# Designing a minibinder against the protein Q8LAR0

A phenylalanine on a strand of the target, UniProt Q8LAR0, joins a tyrosine and a proline to form a hydrophobic patch bordered by loops. A 92-residue minibinder covers this patch with two helices.

Target sequence: FNDGLLPNGDFELGPRHSDMKGTQVINITAIPNWELSGFVEYIPSGHKQGDMILVVPKGAFAVRLGNEASIKQKISVKKGSYYSITFSAARTCAQDERLNVSVAPHHAVMPIQTVYSSSGWDLYSWAFKAQSDYADIVIHNPGVEEDPACGPLIDGVAMRALFPPRPTNKNILKNGGFEEGPWVLPNISSGVLIPPNSIDDHSPLPGWMVESLKAVKYIDSDHFSVPQGRRAVELVAGKESAVAQVVRTIPGKTYVLSFSVGDASNACAGSMIVEAFAGKDTIKVPYESKGKGGFKRSSLRFVAVSSRTRVMFYSTFYAMRNDDFSSLCGPVIDDVKLLSARRP

Starting binder: SKVTIRIEITVPDPETAEKIAEELKEFIEWLAELLGLEVEIEVEVRGDTVIVTIKIKGDPELVEYLVKLLEMWLEELAKKLGGRVEVEVERE

The two are predicted to dock like this:
């Protein structure tokens, strides 16, 4: 498997007219590369259905998963390797629409939210460890509504091989720059939602657990302001947003946790406070954001009390972007380092 | 409203061109049916090139919607096939 869109992952290769009734796809193999189940529609961008008009984020078509509908594709993978799945989704009618993403036996249920972008579309990500030489990737709407067509739209299904990061001789914190993470679809500037850790131990953000009530956002330097490198994390999960990592430490030894706090240049203005934790030690880092980018560096010196120390970054910032007044936003974390003090 | 669209799609080989020509006609007829538009579609295959001429008649807003959708879709399709597409639109 090569990183990027799955075969026909953007659904631009559509069914034959004979396999359609209106927008409903009747034949379970009608969409090339996909096996379908349940009530599935093939939707042109901007197609009006009643009073609803739905514009897809890229390309001309998307798939709508109605009652108990699923799409499935079998992909060759390397047994024992880690992969992330990224896809765009939007809800179309129900307040509590959700998608179940699975590669058996692992799965995650993802609520489709409307608070992360004004377009109604967000990029979602999930990760798995390959249990065999193939993965049956299933995206399923477990919902049942009175209108059988009611359910989320899906587009842009992509996959990326993940390489679990290793600590170095000096920086014992893994993936502190967030450079390893989910596939970022080209020309889509919404960032990628990383859900709270749920059923399996594998995160699309290797080394990090998302300990939010909702997702955090993985952002790229082509579309956002990031403090260092090409990737960062925006703590955007409403009232509580956190990422954490457990690292190996030596009890009694002194360490310095250093990191950047900033904003993504996405019009997220306000008085932000990021709390950094190393075990029970903490520092509060205020950052006055104008929503135009920028960052400051901060550090926390501590003495380890255990062979394992939990490092966490936490924000309760709750505001909307100043440019649309409807999308949640938050502080950016990047360039996280955990270094031991020099012996003797 | 009445619009004529001429589409030239070049693909890697003539067998692909023949397959694409048949599938494009059916697909465009589907879109026209969804929108309640009248279409006349002529398809010609010249080697590795497919030439599609579409005459569209109906509600002006839906005609423009179909034109924009086709332009966007065909650009993506050409990328996937390793080919190229040229689209000319004539409005009457």
């Amino acid at each position: 498997f090569n990183d990027g869109l799955l075969p026909n992952g953007d659904f631009e290769l559509g069914p034959r007219h004979s396999d359609m009734k209106g927008t409903q796809v009747i034949n379970i193999t009608a969409i090339p590369n996909w096996e379908l189940s349940g009530f599935v529609e093939y939707i042109p961008s901007g197609h009006k259905q009643g009073d609803m008009i739905l514009v897809v984020p890229k390309g001309a078509f998307a798939v709508r998963l109605g009652n108990e509908a699923s799409i499935k594709q079998k992909i060759s993978v390397k047994k024992g390797s880690y992969y992330s799945i990224t896809f765009s989704a939007a809800r179309t009618c129900a307040q509590d629409e959700r998608l179940n993403v699975s590669v058996a036996p692992h799965h995650a249920v993802m609520p489709i939210q409307t608070v992360y972008s004004s377009s109604g579309w967000d990029l979602y990500s999930w990760a798995f460890k390959a249990q065999s030489d193939y993965a049956d990737i299933v995206i399923h709407n477990p919902g049942v509504e009175e209108d059988p067509a009611c359910g989320p739209l899906i587009d842009g299904v992509a996959m990326r091989a993940l390489f679990p990061p290793r600590p170095t001789n000096k920086n014992i914190l893994k993936n502190g720059g967030f450079e390893e993470g989910p596939w970022v679809l080209p020309n889509i500037s919404s960032g990628v939602l990383i859900p709270p850790n749920s059923i399996d131990d594998h995160s699309p953000l290797p080394g990090w657990m998302v300990e939010s009530l909702k997702a955090v956002k993985y952002i790229d330097s082509d579309h956002f302001s990031v403090p260092q490198g090409r990737r960062a994390v925006e703590l955007v999960a409403g009232k509580e947003s956190a990422v954490a990592q457990v690292v190996r430490t030596i009890p009694g030894k002194t360490y310095v946790l250093s990191f950047s706090v900033g904003d993504a240049s996405n019009a997220c203005a306000g008085s932000m406070i990021v709390e950094a934790f190393a075990g029970k030690d903490t520092i509060k880092v205020p950052y006055e954001s104008k929503g135009k980018g920028g960052f400051k560096r901060s550090s926390l010196r501590f003495v380890a009390v255990s062979s394992r120390t939990r490092v966490m970054f936490y924000s309760t910032f709750y505001a909307m972007r100043n440019d649309d007044f409807s999308s949640l936003c938050g502080p950016v974390i990047d360039d996280v380092k955990l270094l031991s003090a020099r012996r003797p | 409203s009445k619009v004529t669209i001429r589409i030239e799609i070049t693909v890697p080989d003539p067998e692909t061109a023949e397959k694409i020509a048949e599938e494009l006609k059916e697909f465009i007829e589907w879109l026209a049916e969804l929108l309640g538009l009248e279409v006349e579609i002529e398809v010609e295959v010249r080697g590795d090139t497919v030439i599609v001429t579409i005459k569209i008649k109906g509600d002006p807003e839906l005609v423009e919607y179909l034109v924009k959708l086709l332009e966007m879709w065909l650009e993506e399709l050409a990328k996937k096939l390793g080919g190229r597409v040229e689209v000319e639109v004539e409005r009457e």

The structures are predictions, and computation, not experiment, decides whether a mutation strengthens, weakens or maintains binding. Each round is compared with the parent sequence, the best design up to that point.

1. L34I/L62E performs on a par with the starting design in silico, so neither mutation is kept. On binder helix 1, Leu34 rests against target Gly22, Thr23, Pro44 and His47, and the β-branched isoleucine retains all but His47. On helix 2, Leu62 has no lasting contact with the target, and glutamate there only grazes target Lys48.

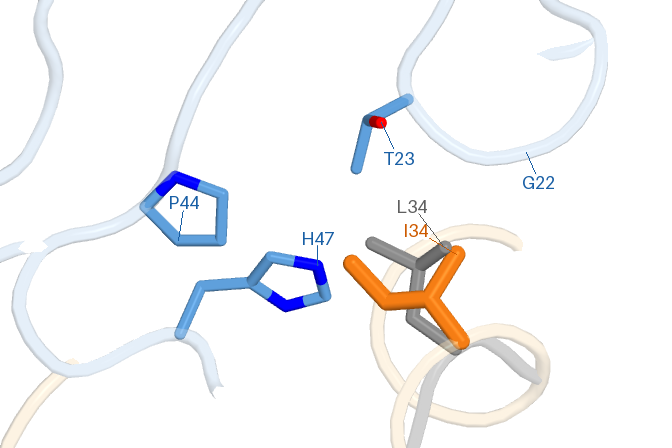
L34I beside target Gly22, Thr23, Pro44 and His47, with the old side chain gray, the new one orange and target residues blue. Here and below, any dashes link polar atoms that lie close in one sampled model; the description keeps to bonds found in a majority of the models.

2. L62F probably underperforms in silico and is dropped. Neither leucine nor the bulkier phenylalanine engages the target, so the contacts do not explain the possible loss.

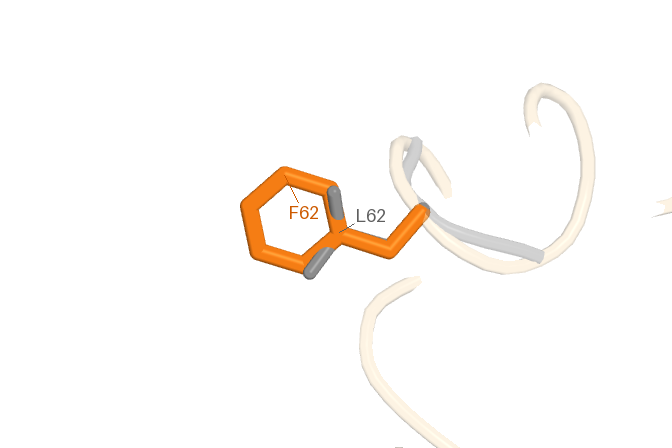
L62F, with no target residue near enough to draw.

3. With L62Y, predicted binding is about unchanged, and the parent sequence stays. Tyrosine also finds no stable partner on the target. Elsewhere, binder Lys80 comes away from target Leu13 at no evident cost.

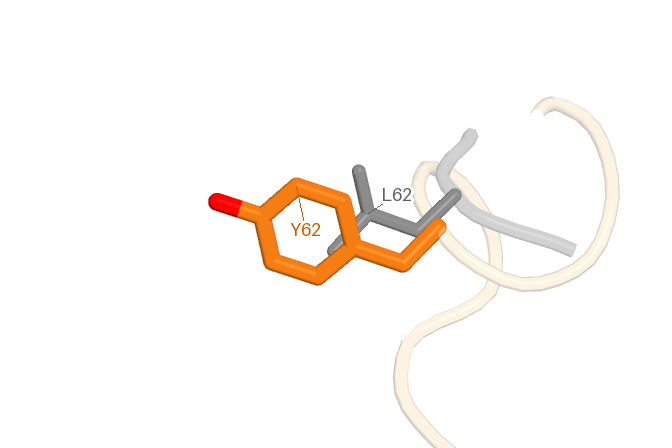
L62Y, with no target residue within drawing range.

4. I20Y/L62E comes out level in silico and is not retained. Binder positions 20, on helix 1, and 62 lie outside the interface before and after, which may be why a new ring and a new charge matter so little.

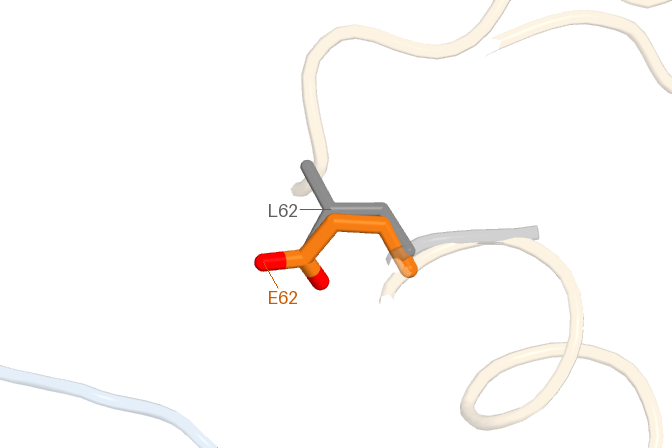
L62E, with no target residue close enough to show.

5. L31M outperforms the parent sequence by a wide margin in silico and is carried forward. On helix 1, Leu31 touched target Pro44 and Phe61, whereas methionine keeps only Pro44. Binder Glu26 now lies against target Arg16 and hydrogen-bonds to the His17 backbone, and binder Glu33 settles against His17. Binder Phe27, Leu69 and Lys80 each give up some packing. The flexible, unbranched methionine may let the helix seat better against the loop carrying Arg16 and His17.

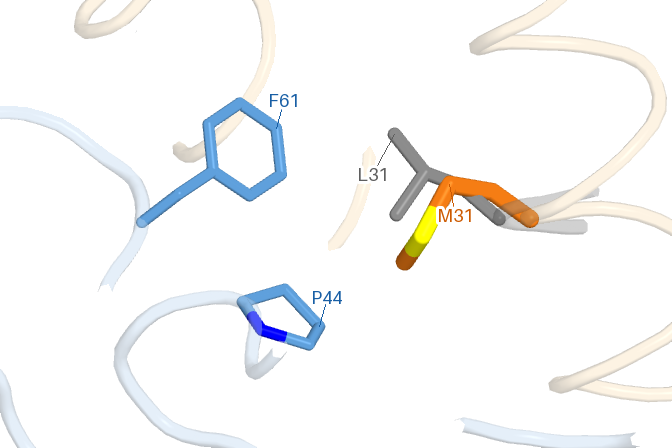
L31M with target Pro44 and Phe61.

6. With E23Q/M31L/L62E, the modelled interface deteriorates, so Met31 stays. On helix 1, Glu23 only brushed target Gly14, and glutamine loses even that. Leu31 meets target Phe61 instead of Pro44, which binder Leu69 picks up, while Glu62 remains unengaged. Undoing the previous gain is the likely cause, though the mutations are not tested separately here.

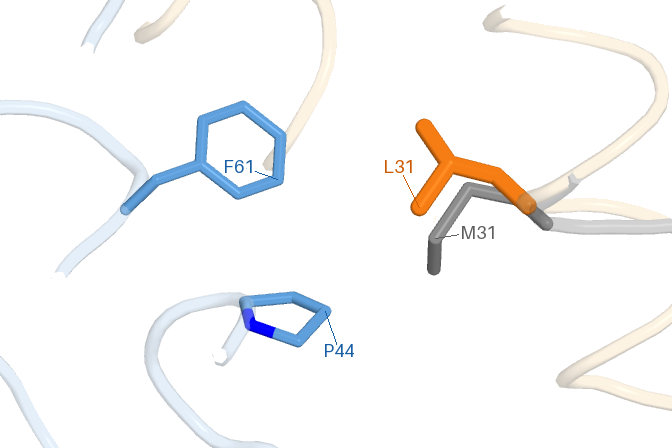
M31L with target Pro44 and Phe61.

7. W30N underperforms severely in silico and is rejected. From helix 1, Trp30 spreads across target His17, Met20, Thr23, Tyr42, Pro44 and Phe61 and hydrogen-bonds to the Gly22 backbone. With asparagine, the binder can no longer be placed reliably. A small amide can donate a hydrogen bond, but presumably cannot replace the broad indole surface that spans loop and strands.

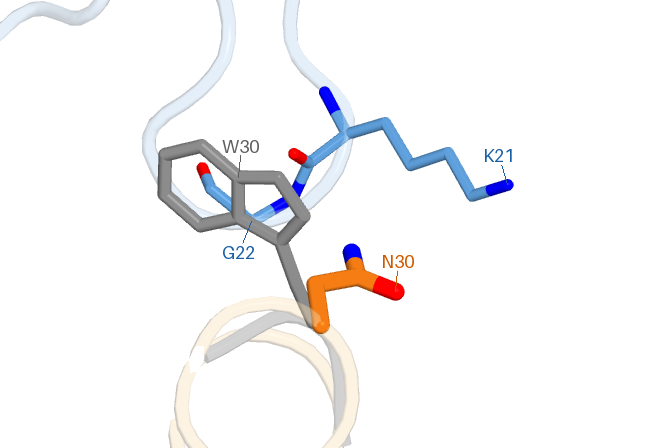
W30N with target Lys21 and Gly22, the old binder superimposed on the new pose.

8. K25R/M31L makes the modelled interface deteriorate sharply, and the parent sequence stands. Binder position 25, on helix 1, has no persistent contact in either form. Leu31 touches target Pro44 and Phe61, and binder Phe27 gains target Gly14 and Tyr42. However, binder Glu26 loses its hold on target Arg16 and His17, and binder Trp30 leaves target Thr23. Extra packing on the patch apparently does not repay these losses along the loop.

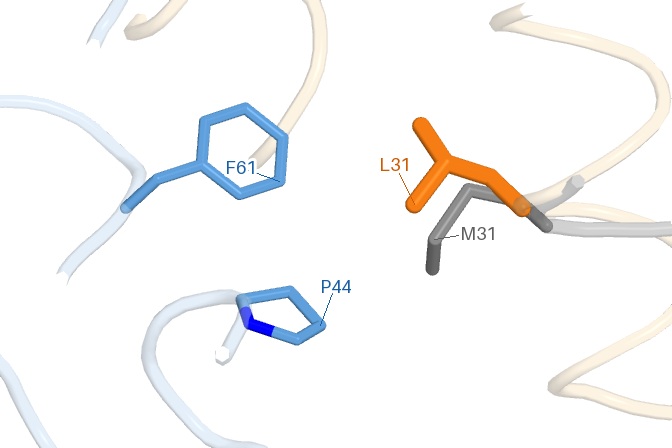
M31L beside target Pro44 and Phe61.

9. M31L/L34M/L62E greatly underperforms in silico and is discarded. In the parent sequence, Met31 covers target Pro44, and Leu34 covers target Gly22, Thr23 and His47. The variant has no trustworthy bound arrangement, so its contacts cannot be read or the damage assigned to one mutation.

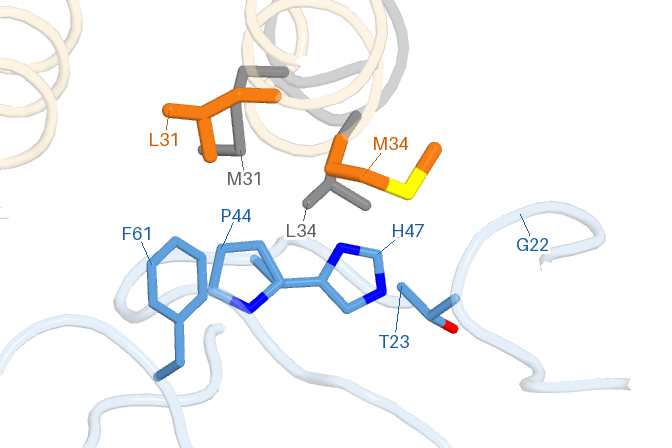
L34M and M31L with target Gly22, Thr23, Pro44, His47 and Phe61, the old binder overlaid on the new pose.

10. For I20F/M31L/L62E, the modelled interface deteriorates, and nothing is kept. Binder Phe20 and Glu62 form no lasting contacts, while Leu31 trades target Pro44 for Phe61. The loop contacts that binder Glu26 and Glu33 gained in round 5 disappear, which again suggests that leucine at 31 is responsible in this background.

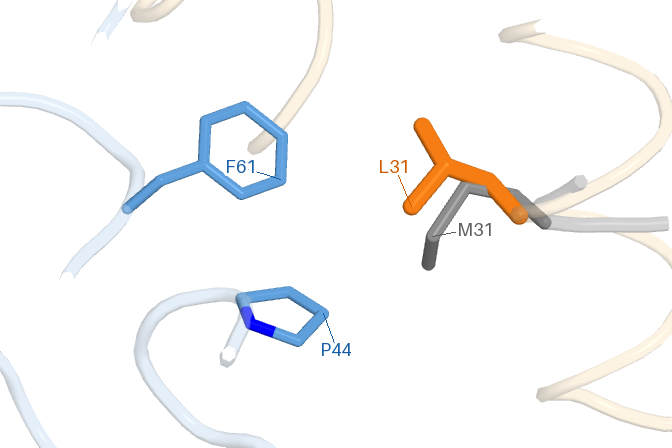
M31L shown against target Pro44 and Phe61.

11. F27M/M31L outperforms in silico and becomes the parent sequence. On helix 1, Phe27 touched only target Phe61, but methionine also reaches Gly14 and Tyr42. Leu31 spans target Pro44 and Phe61, binder Glu23 gains a hydrogen bond to the target Gly14 backbone, and binder Glu26 keeps its loop contacts. Since this design differs from the start only by F27M, that mutation accounts for the net advance. Positions 27 and 31 are a helical turn apart, so the earlier trouble plausibly lay in pairing leucine with a rigid phenylalanine, a fit that methionine at either position eases.

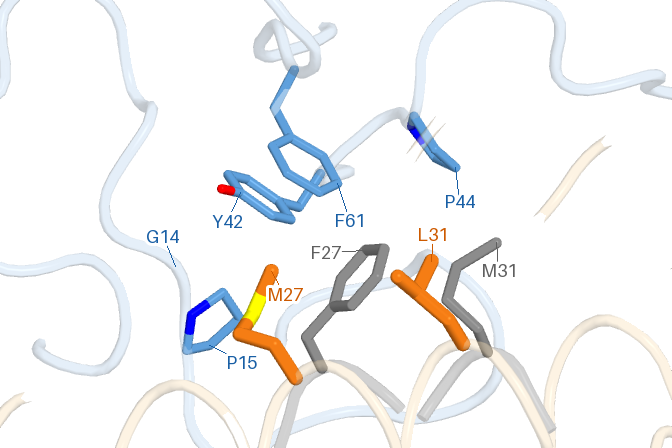
F27M and M31L with target Gly14, Pro15, Tyr42, Pro44 and Phe61.

12. E23Q roughly ties with the parent sequence in silico and is not adopted. The hydrogen bond to target Gly14 goes, and glutamine merely skims target Leu13 and Pro32. New packing elsewhere, including binder Glu29 on target His17 and binder Leu77 on target Leu13, may compensate.

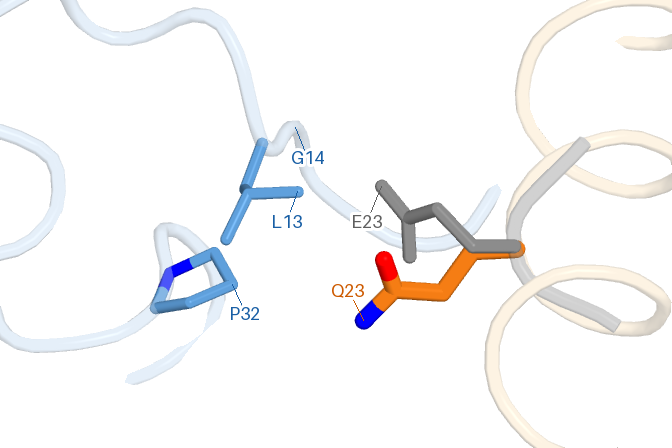
E23Q with target Leu13, Gly14 and Pro32.

13. With I9F/E23Q/M72L/L77M, the modelled interface improves slightly, and all four mutations are carried forward. Here Gln23 keeps the hydrogen bond to the target Gly14 backbone and also leans on Leu13. On helix 2, Leu72 adds target Ala60 to the Gly59 contact that methionine made, while Met77 only grazes target Glu12 and Leu13. Phe9, on binder strand 1, stays outside the interface. Binder Trp30 and Leu69 gain target Phe61, although binder Met27 loses target Gly14 and Tyr42. No single mutation can be credited.

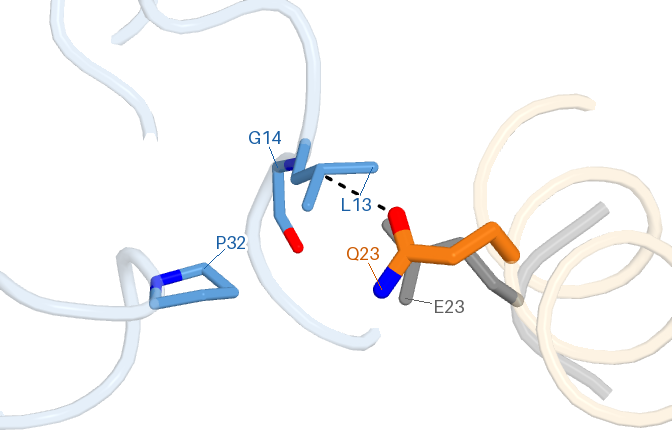
E23Q beside target Leu13, Gly14 and Pro32.

14. Y65H leaves predicted binding about where it was, and tyrosine is retained. On helix 2, Tyr65 hydrogen-bonds to the backbones of target Ser45 and His47 and lies over Ser45 and Gly46. The shorter histidine keeps the Ser45 bond and the Gly46 packing. A new salt bridge from binder Glu61 to target Lys48 may offset what is lost.

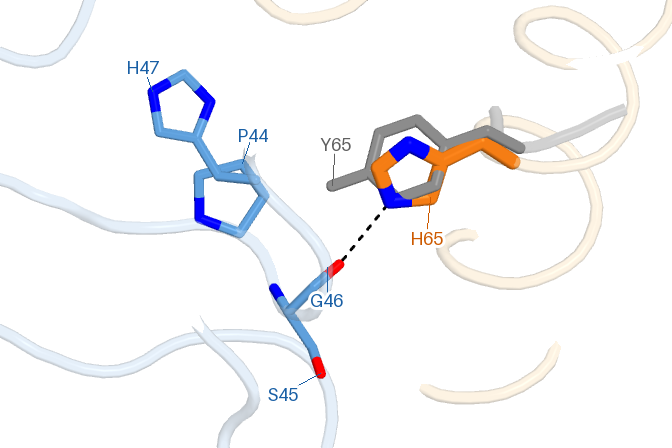
Y65H with target Pro44, Ser45, Gly46 and His47.

The best design comes from round 13. It carries I9F/E23Q/F27M/M72L/L77M, has a confidently predicted interface and far outperforms the start in silico.

Final binder: SKVTIRIEFTVPDPETAEKIAEQLKEMIEWLAELLGLEVEIEVEVRGDTVIVTIKIKGDPELVEYLVKLLELWLEEMAKKLGGRVEVEVERE

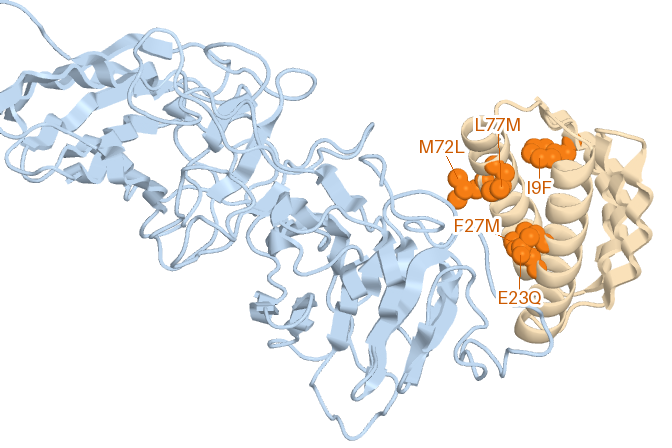
The final complex, with the target pale blue, the binder pale orange and side chains that differ from the start as orange spheres.

The predictions favor a hydrophobic helical face over target Tyr42, Pro44 and Phe61, anchored by tryptophan at binder position 30. Beside it, they prefer methionine at 27 or 31, with Met27 and Leu31 the best pairing tried. Leucine or isoleucine serves at 34. On helix 2, tyrosine or histidine at 65 bonds to the target backbone, while Leu69, Leu72 and Trp73 cover target Gly59 to Phe61.

Around this core, the favored model places polar side chains, most of them never varied. Binder Glu22, Glu26 and Glu33 engage target Arg16 and His17, binder Gln23 bonds to the target Gly14 backbone, and binder Glu76 and Lys80 pair with target Lys58 and Asp10, respectively. The predictions argue against a small polar residue at binder position 30 and against Phe27 together with Leu31, and they show no benefit from the mutations tried at the outlying positions 20 and 62.